Designing a minibinder against a dinitrogenase cofactor biosynthesis domain

The target was a dinitrogenase iron-molybdenum cofactor biosynthesis domain-containing protein from Bacteroidia, possibly represented here by a single domain.

Target sequence: MIIAIAANKNNLKALVDPHFGKCNWFCLYDTETHQNSFIENPASQNQENAGCDAAELLLVENISMAVAGRFGSKVVDVFRKNNIQMVIPEIQQTLSEIINHIK

Starting binder, 64 residues: DKGEITDVEQDGNDVRVKYKYEKDGKEYKGTIYFWLEDPSIKFNKKSMQKYIKKKLKFLPFLVN

Predicted starting complex, target first:
């Protein structure tokens, strides 16, 4: 499955971003191949609906799970409709920590 | 490398699960939101742990 992790930088030492949709990058991790890649989030510049625009971007990437510090209610509705799980770490974690805990 | 479900809240099809686990001496905590097709299925912590273990490929970082 593909997991999207909101990130403040485009490397695995980056922290999970506290705001889905306003993060600069998404790390896409494939749990079957154990490969990761980064995509830039163009919605981070949007004044309105940044979360929904980011969510629609990730739907194109066929994600099954999203990781961020917070999700807006409109994003929750999009992810519910598309059966996308959400994970909210309650402590500060790096992308590498998230990935290393996924087997 | 150990994980446990610390809370389960269910509202119809909506499920909120709190977890904690330890790896290399550090404790990690978080919350998972997911959705059920059948809202008549009810969970407590124990039954949720069994469910997540069976669905390992969906929540792999809760595996132990």
């Amino acid at each position: 499955m593909i997991i999207a992790i909101a990130a403040n930088k485009n490397n695995l030492k980056a922290l999970v971003d506290p705001h889905f949709g306003k993060c600069n990058w998404f790390c896409l991790y494939d749990t079957e191949t154990h490969q990761n890649s980064f995509i830039e989030n163009p919605a981070s510049q949007n004044q309105e609906n940044a979360g929904c625009d980011a969510a629609e971007l990730l739907l194109v990437e066929n994600i099954s799970m999203a990781v961020a510090g917070r999700f807006g209610s409109k994003v929750v509705d999009v992810f519910r409709k598309n059966n996308i799980q959400m994970v909210i770490p309650e402590i500060q974690q790096t992308l590498s920590e998230i990935i290393n805990h996924i087997k | 490398d150990k994980g446990e479900i610390t809370d389960v809240e269910q509202d119809g099809n909506d499920v909120r699960v709190k977890y904690k686990y330890e790896k290399d001496g550090k404790e990690y905590k978080g919350t998972i939101y997911f959705w059920l097709e059948d809202p008549s299925i009810k969970f407590n912590k124990k039954s949720m742990q069994k469910y997540i273990k069976k669905k390992l490929k969906f929540l792999p970082f809760l595996v132990n």

The site centered on the target strand from Gln85 to Pro89, flanked by helices carrying Arg80 on one side and Glu97 and His101 on the other. The binder's third strand paired with it through backbone hydrogen bonds.

All structures came from models, and every effect on binding was predicted by evaluating those modelled interfaces, not measured. Each step was compared with the baseline, the best design up to that point. Mutated residues always belong to the binder, and the partners they touch to the target.

1. The first step combined Asp14→Asn, Phe58→Tyr and Leu59→Ile. Asp14 formed a salt bridge with target Arg80, Phe58 grazed Met65, and Leu59 had no stable partner. The mutations were predicted to be tolerated, without gain, so the starting design remained the baseline. Tyr58 rested against target Met1, while Asn14 only brushed Arg80. New packing may have offset the lost charge pair, or neither mattered much.

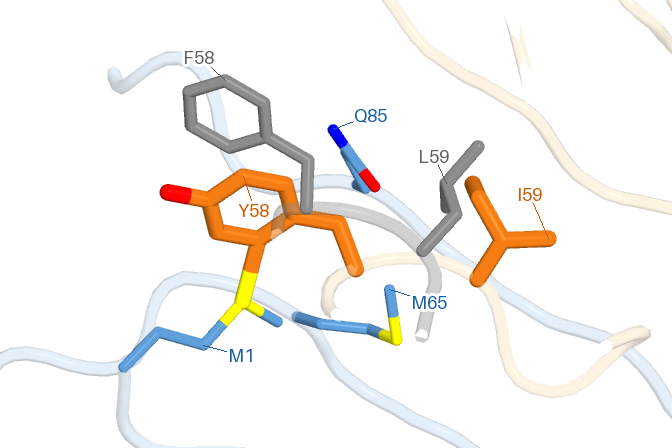
Phe58→Tyr and Leu59→Ile near target Met1, Met65 and Gln85, with old side chains gray, new ones orange and target residues blue. Only one of the repeated predictions is pictured each time, with dashes for its possible hydrogen bonds; the description keeps to bonds found in a majority of the models.

2. Asp14→Asn was paired with Glu4→Tyr and Phe43→Val, both at positions without steady target contact. The predicted effect was neutral, and the baseline stood. The Arg80 salt bridge disappeared again, this time with no new contact to compensate, suggesting that it contributed little.

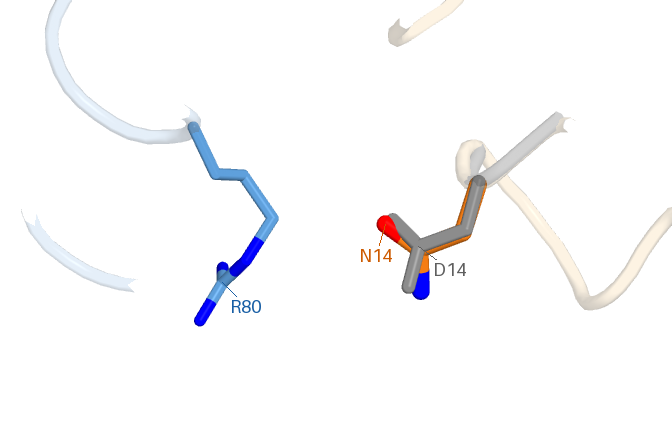
Asp14→Asn beside target Arg80.

3. Tyr19→Ile, Tyr28→Trp and Tyr33→Phe changed the binder's sheet. Tyr19 skimmed target Val87 and Pro89, and Tyr33 lay against Met86 and Ile88. Tyr28 packed against Ile91, Gln93 and His101 and hydrogen-bonded to Glu97. The set was predicted to be severely damaging and was dropped. No reliable binding arrangement emerged. Tryptophan is bulkier than tyrosine and lacks its hydroxyl, making position 28 a plausible but unproven cause.

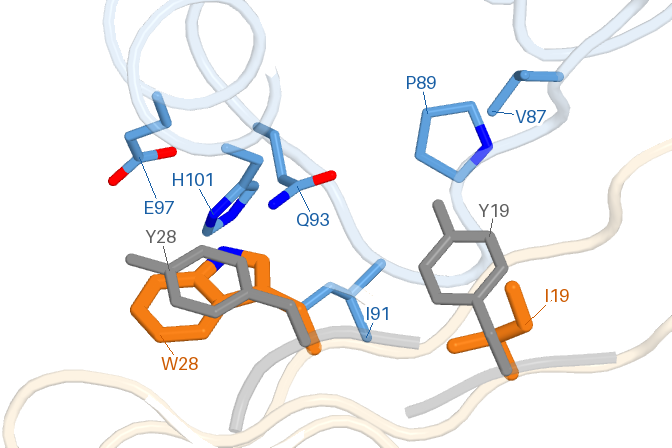
Tyr28→Trp and Tyr19→Ile with target Val87, Pro89, Ile91, Gln93, Glu97 and His101.

4. Next came Tyr21→Ile, Thr31→Gly and Leu59→Asn. Tyr21 packed and hydrogen-bonded against target His101, Thr31 paired backbones with Ile88 and hydrogen-bonded to Glu90, and Leu59 was free of steady contact. This was computed to be highly unfavorable and was discarded. The binder could not be placed with confidence. Glycine favors strands poorly and may have loosened the paired edge.

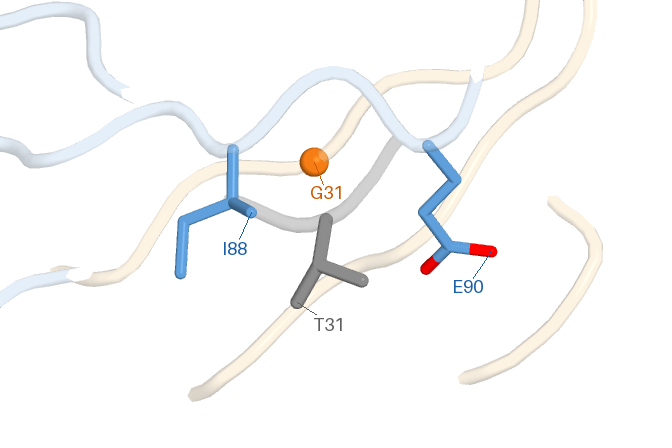
Thr31→Gly near target Ile88 and Glu90, with the variant overlaid on the earlier design's pose.

5. Tyr21→Ile and Tyr33→Phe, at the contacts with target His101 and Met86/Ile88, were joined by Phe61→Met in a loop position with no regular partner. Predicted binding was essentially unchanged, as was the baseline. Ile21 and Met61 both packed against His101, and Phe33 kept the tyrosine's contacts. Neither tyrosine hydroxyl seemed essential, which pointed to the other mutations as the likelier causes in steps 3 and 4.

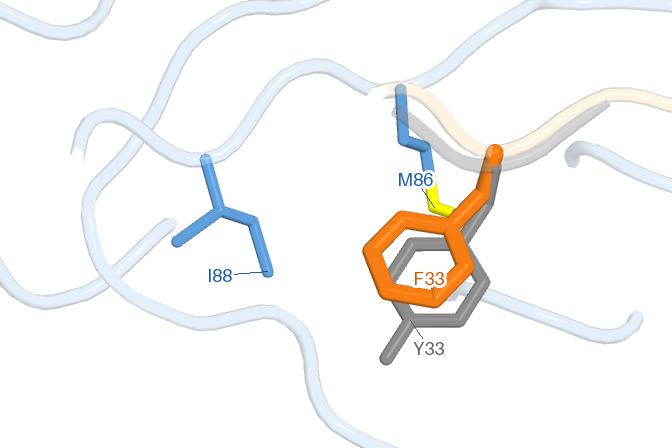
Tyr33→Phe beside target Met86 and Ile88.

6. This step made Gly30→Asn, Trp35→Gln and Pro60→Tyr. Gly30 sat close to target Ile88, Pro89 and Glu90, and Pro60 touched Ile102 and Lys103. Trp35 covered Phe79, Arg80, Asn83 and Met86 and hydrogen-bonded to the Ile84 backbone. The predicted effect was strongly negative, and nothing was kept. The models gave no dependable complex. Glutamine probably could not replace the broad indole ring, though crowding at position 30 was also possible.

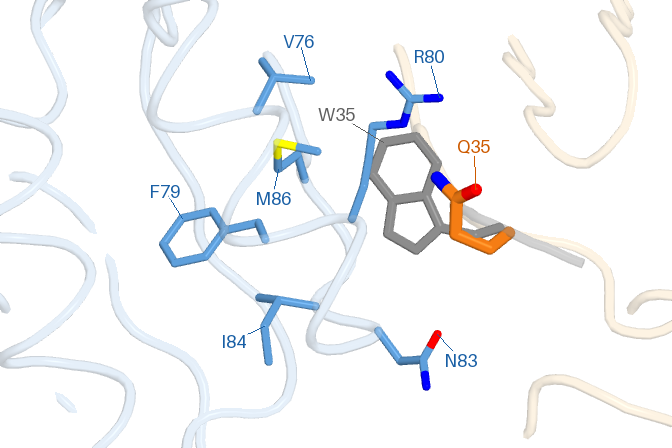
Trp35→Gln among target Val76, Phe79, Arg80, Asn83, Ile84 and Met86.

7. Lys18→Gln, Lys29→Asp and Tyr33→Leu followed. Lys18 made a salt bridge with target Glu90, Lys29 bonded to that residue's backbone, and Tyr33 covered Met86 and Ile88. The trio was predicted to be tolerated but did not replace the baseline. Gln18 lost contact, Asp29 preserved the backbone bond, and Leu33 retained the packing. Position 33 apparently needed hydrophobic bulk rather than a ring, and the salt bridge looked dispensable.

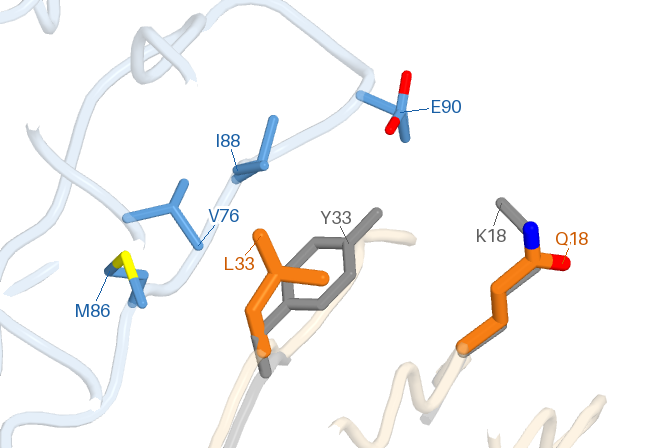
Tyr33→Leu and Lys18→Gln near target Val76, Met86, Ile88 and Glu90.

8. Tyr21→Leu, Phe34→Asn and Trp35→His altered the residues facing target His101, Gln85 and the Phe79–Met86 patch, respectively. The variant was predicted to bind much more weakly and was set aside. Leu21 still touched His101 and Asn34 hydrogen-bonded to Gln85, but His35 reached only Arg80. The smaller, more polar ring likely left the hydrophobic patch uncovered.

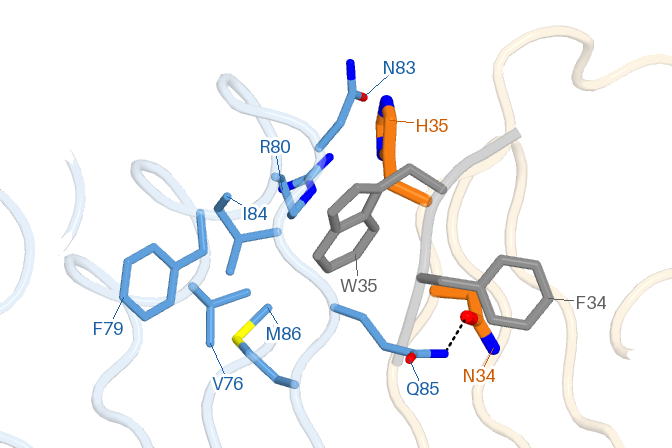
Trp35→His and Phe34→Asn near target Phe79, Arg80, Gln85 and Met86.

9. Ile32→Ala shortened a side chain resting on target Val87, while Lys50→Leu and Ile52→Leu changed helix positions outside the interface. The computed effect was negligible, and the baseline stayed. Ala32 hardly reached the target, but binder Tyr19 now packed against Val87, perhaps making up the difference.

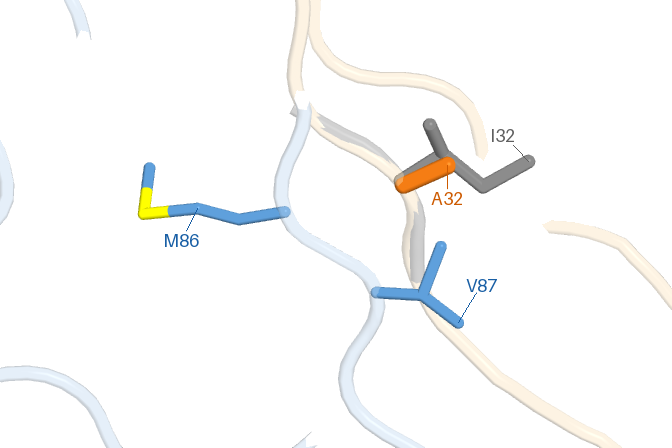
Ile32→Ala beside target Met86 and Val87.

10. Tyr21→Lys, Lys26→Asn and Lys29→Trp were tested together. The original residues supplied the packing and hydrogen bond to target His101, a salt bridge to Glu97 and a backbone bond to Glu90. The result was computed to be very unfavorable and was rejected. With no trustworthy pose, the cause stayed uncertain, but a charged residue may have suited the His101 contact less well than tyrosine or isoleucine.

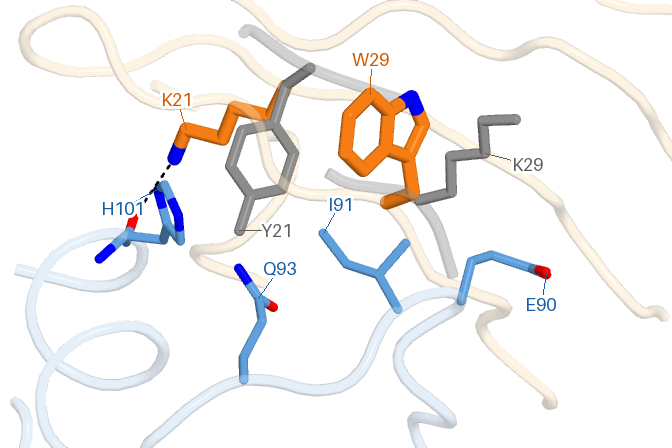
Lys29→Trp and Tyr21→Lys with target Glu90, Ile91, Gln93 and His101.

11. The mutations were Lys23→Thr, Trp35→Met and Leu59→Thr. Lys23 leaned on target His101 near the like-charged Lys103, Trp35 spanned the patch around Phe79, and Leu59 had no lasting contact. The predicted effect was negative, leaving the baseline in place. Thr23 lost contact and Met35 packed only against Arg80. Every tested replacement of Trp35 accompanied a setback, suggesting that its large flat surface mattered.

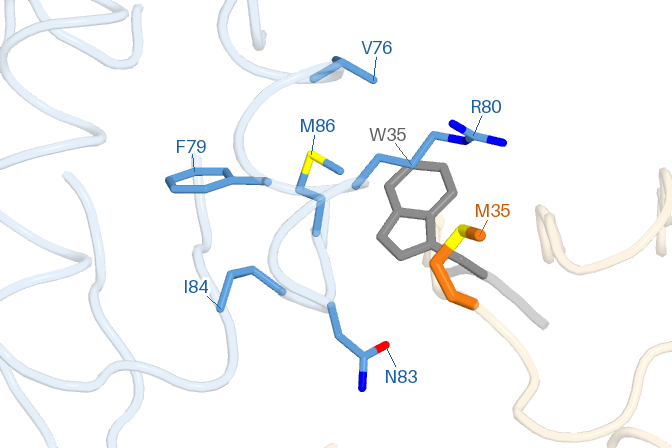
Trp35→Met among target Val76, Phe79, Arg80, Asn83, Ile84 and Met86.

12. Ile32→Leu came with Phe58→Pro and Phe61→Pro. Ile32 packed against target Val87, Phe58 only grazed Met65, and Phe61 had no steady partner. This design was predicted to bind more tightly and became the baseline. Leu32 packed against Gln85, Pro58 nestled among Met1, Ile3, Ser64 and Met65, and Pro61 covered Val87 and Ile102. The backbones of binder Lys57 and Pro58 hydrogen-bonded to Gln85. Proline restricts backbone motion and may have shaped the loop to fit, although no mutation was tested alone.

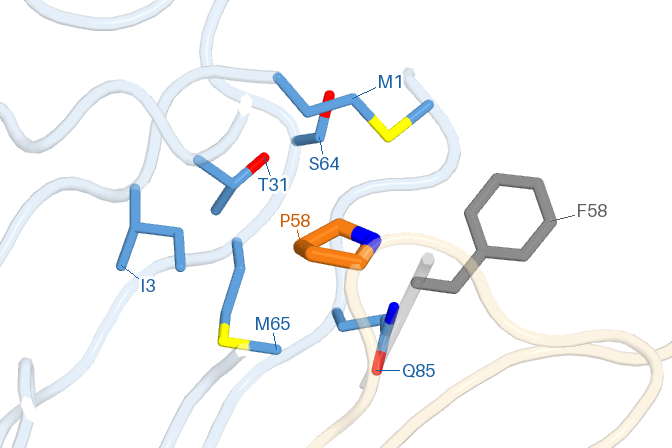
Phe58→Pro near target Met1, Ile3, Ser64, Met65 and Gln85.

13. Glu27→His, Tyr28→Arg and Lys57→Val were then introduced. Glu27 brushed target Ile91, Tyr28 bridged Ile91, Gln93, Glu97 and His101, and Lys57 touched Met1 and bonded to Gln85. They were predicted to be heavily damaging and were not retained. No convincing pose was found. As in step 3, losing tyrosine's combination of ring and hydroxyl was a reasonable suspect.

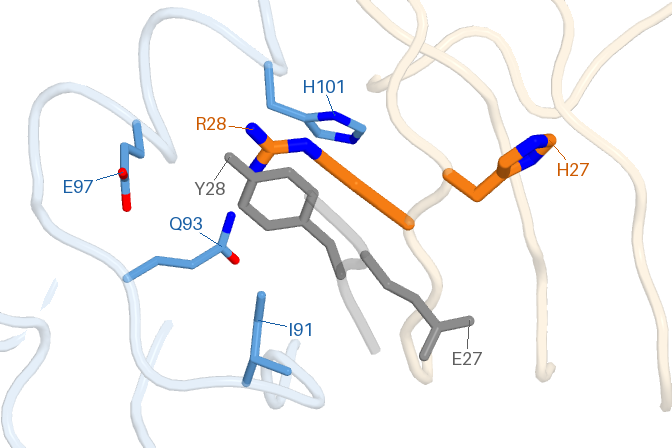
Tyr28→Arg and Glu27→His near target Ile91, Gln93, Glu97 and His101.

14. Leu32→Phe, Lys57→Arg and Pro60→Ala all involved residues near target Gln85: Leu32 packed against it, Lys57 bonded to it while touching Met1, and Pro60 skimmed it and Met65. The combination was computed to be unfavorable, so the baseline held. Phe32 packed against Val87 instead, Arg57 and Ala60 had no steady partners, and several binder contacts with His101 vanished. Keeping the positive charge at position 57 was evidently not enough to hold the loop in this variant.

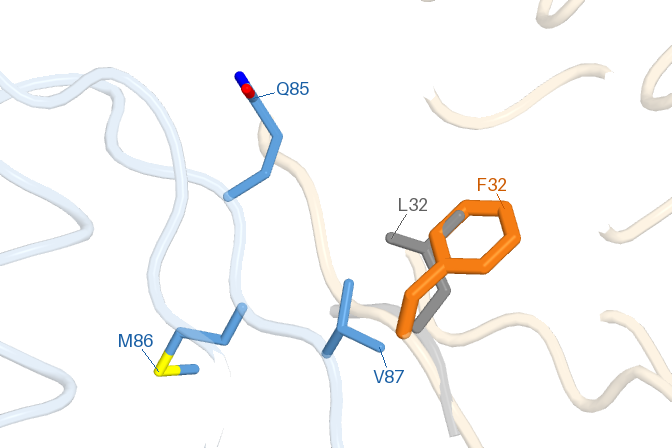
Leu32→Phe beside target Gln85, Met86 and Val87.

15. Lys29→Arg, Leu32→Ile and Asn64→Val came next. Lys29 paired backbones with target Glu90, and Leu32 touched Gln85. Asn64 packed against His101, Ile102 and Lys103 and hydrogen-bonded to the His101 backbone. Binding was predicted to be weaker, and the variant was dropped. Arg29 kept the backbone bond, but Ile32 returned to Val87, Val64 disengaged, and binder Lys57 lost Met1 and Gln85. Leucine at 32, asparagine at 64, or both probably helped seat the loop.

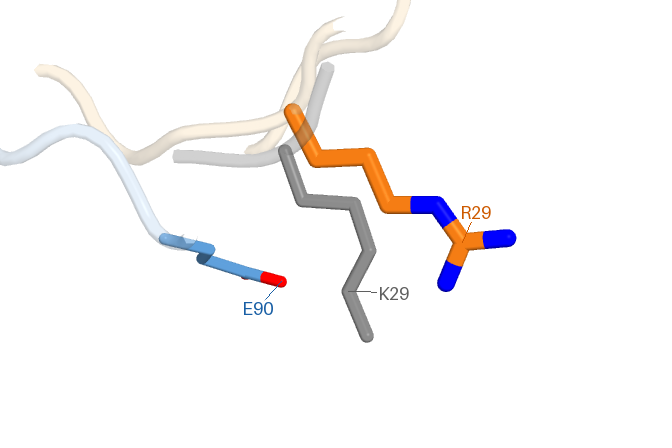
Lys29→Arg beside target Glu90.

16. Glu9→Lys, Ser40→Lys and Gln49→Lys changed a strand, a loop and a helix at positions with no steady target contact. The set was predicted to be advantageous and became the new baseline. The lysines made no steady contacts either, so direct interactions did not explain the gain. Long-range electrostatics or an effect on the binder's fold may have contributed.

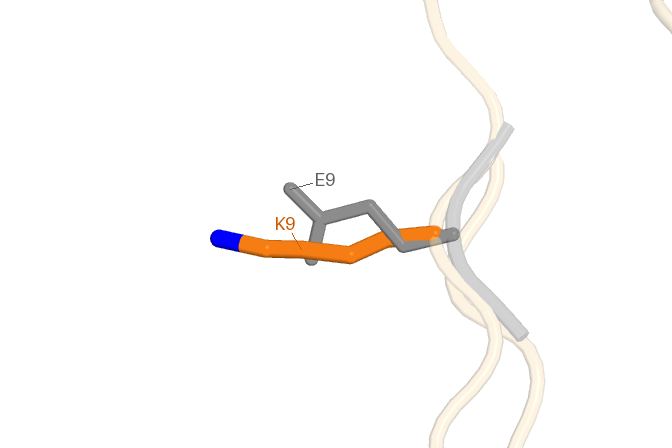
Glu9→Lys, with no target residue close enough to be drawn.

17. Lys42→Arg and Met48→Val, both outside the interface, accompanied Lys57→Pro at the contact with target Met1 and Gln85. The predicted effect was negative, and the baseline was retained. Pro57 packed against both residues, but the Gln85 hydrogen bonds were gone, and binder Pro58 left Ile3 and Ser64. Another proline may have forced a less suitable backbone shape.

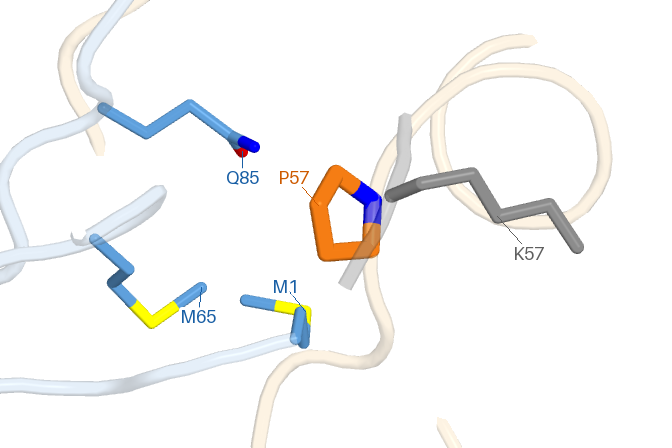
Lys57→Pro near target Met1, Met65 and Gln85.

18. Lys29→Ile, Lys57→Leu and Pro58→Met altered the residue paired with target Glu90 and the loop segment lying across Met1, Ile3, Ser64, Met65 and Gln85. The variant was predicted to bind far more weakly and was discarded. Ile29 kept its backbone bond, but the pose shifted, Leu57 lost contact, and Met58 lay against Met65 and Ile102. Flexible methionine probably could not maintain the loop shape that proline had supported.

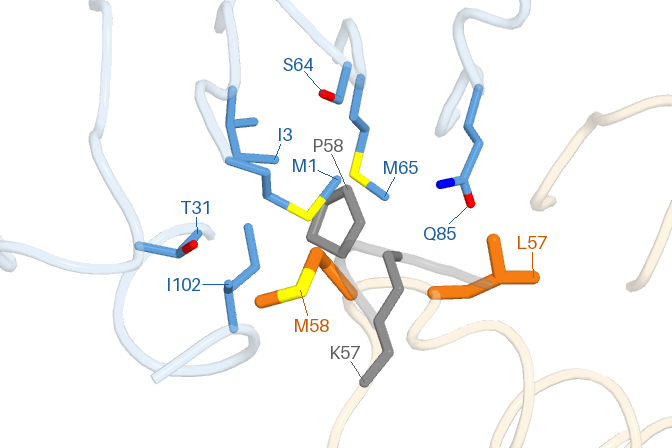
Pro58→Met and Lys57→Leu near target Met1, Ile3, Ser64, Met65, Gln85 and Ile102.

19. Phe43→Lys, Lys57→Pro and Pro61→Phe were combined. Phe43 had no stable partner, Lys57 engaged target Met1 and Gln85, and Pro61 covered Val87 and Ile102. This was computed to be strongly unfavorable and was not adopted. Pro57 packed against Met1 and Met65, while Phe61 lost contact. The setback was larger than in step 17, consistent with a role for Pro61, although the accompanying mutations differed.

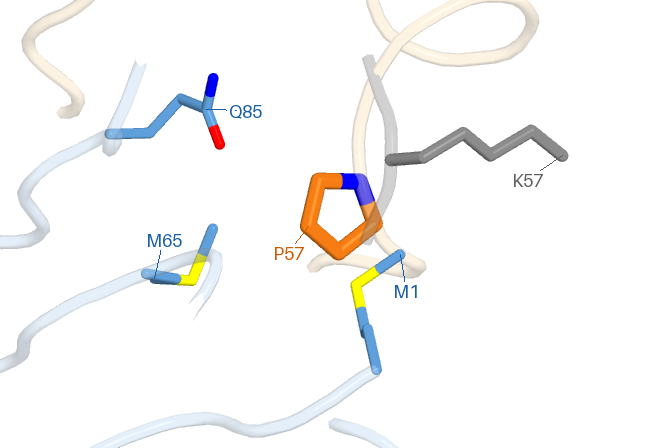
Lys57→Pro beside target Met1, Met65 and Gln85.

The best design was that of step 16, carrying Ile32→Leu, Phe58→Pro, Phe61→Pro, Glu9→Lys, Ser40→Lys and Gln49→Lys. It had a confidently modelled interface and was predicted to bind much more tightly than the start.

Final sequence: DKGEITDVKQDGNDVRVKYKYEKDGKEYKGTLYFWLEDPKIKFNKKSMKKYIKKKLKPLPPLVN

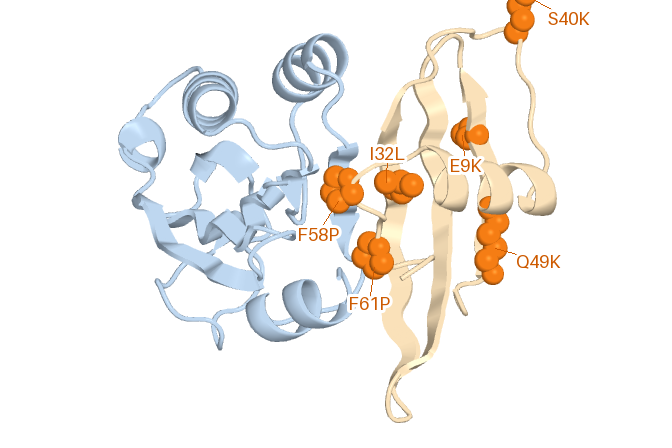
The final complex, with the target pale blue, the binder pale orange and side chains that differ from the start as orange spheres.

For this target, the predictions favored a binder strand paired with Met86, Ile88 and Glu90 and anchored at both ends. At one end, binder Trp35 covered target Phe79, Arg80 and Met86. At the other, binder Tyr28 packed against Ile91, Gln93 and His101 and hydrogen-bonded to Glu97. Binder positions 21 and 33 accepted aromatic or aliphatic side chains, while the salt bridges to target Arg80 and Glu90 appeared optional.

The predictions also favored Leu32 and a binder loop with Lys57, Pro58, Pro61 and Asn64, spread over target Met1, Met65, Gln85, Val87 and Ile102, along with lysines at 9, 40 and 49 for reasons left unclear. They argued against shrinking Trp35, replacing Tyr28, putting glycine at binder position 31 or disturbing the fitted loop, with the caution that each lesson came from mutations made in groups.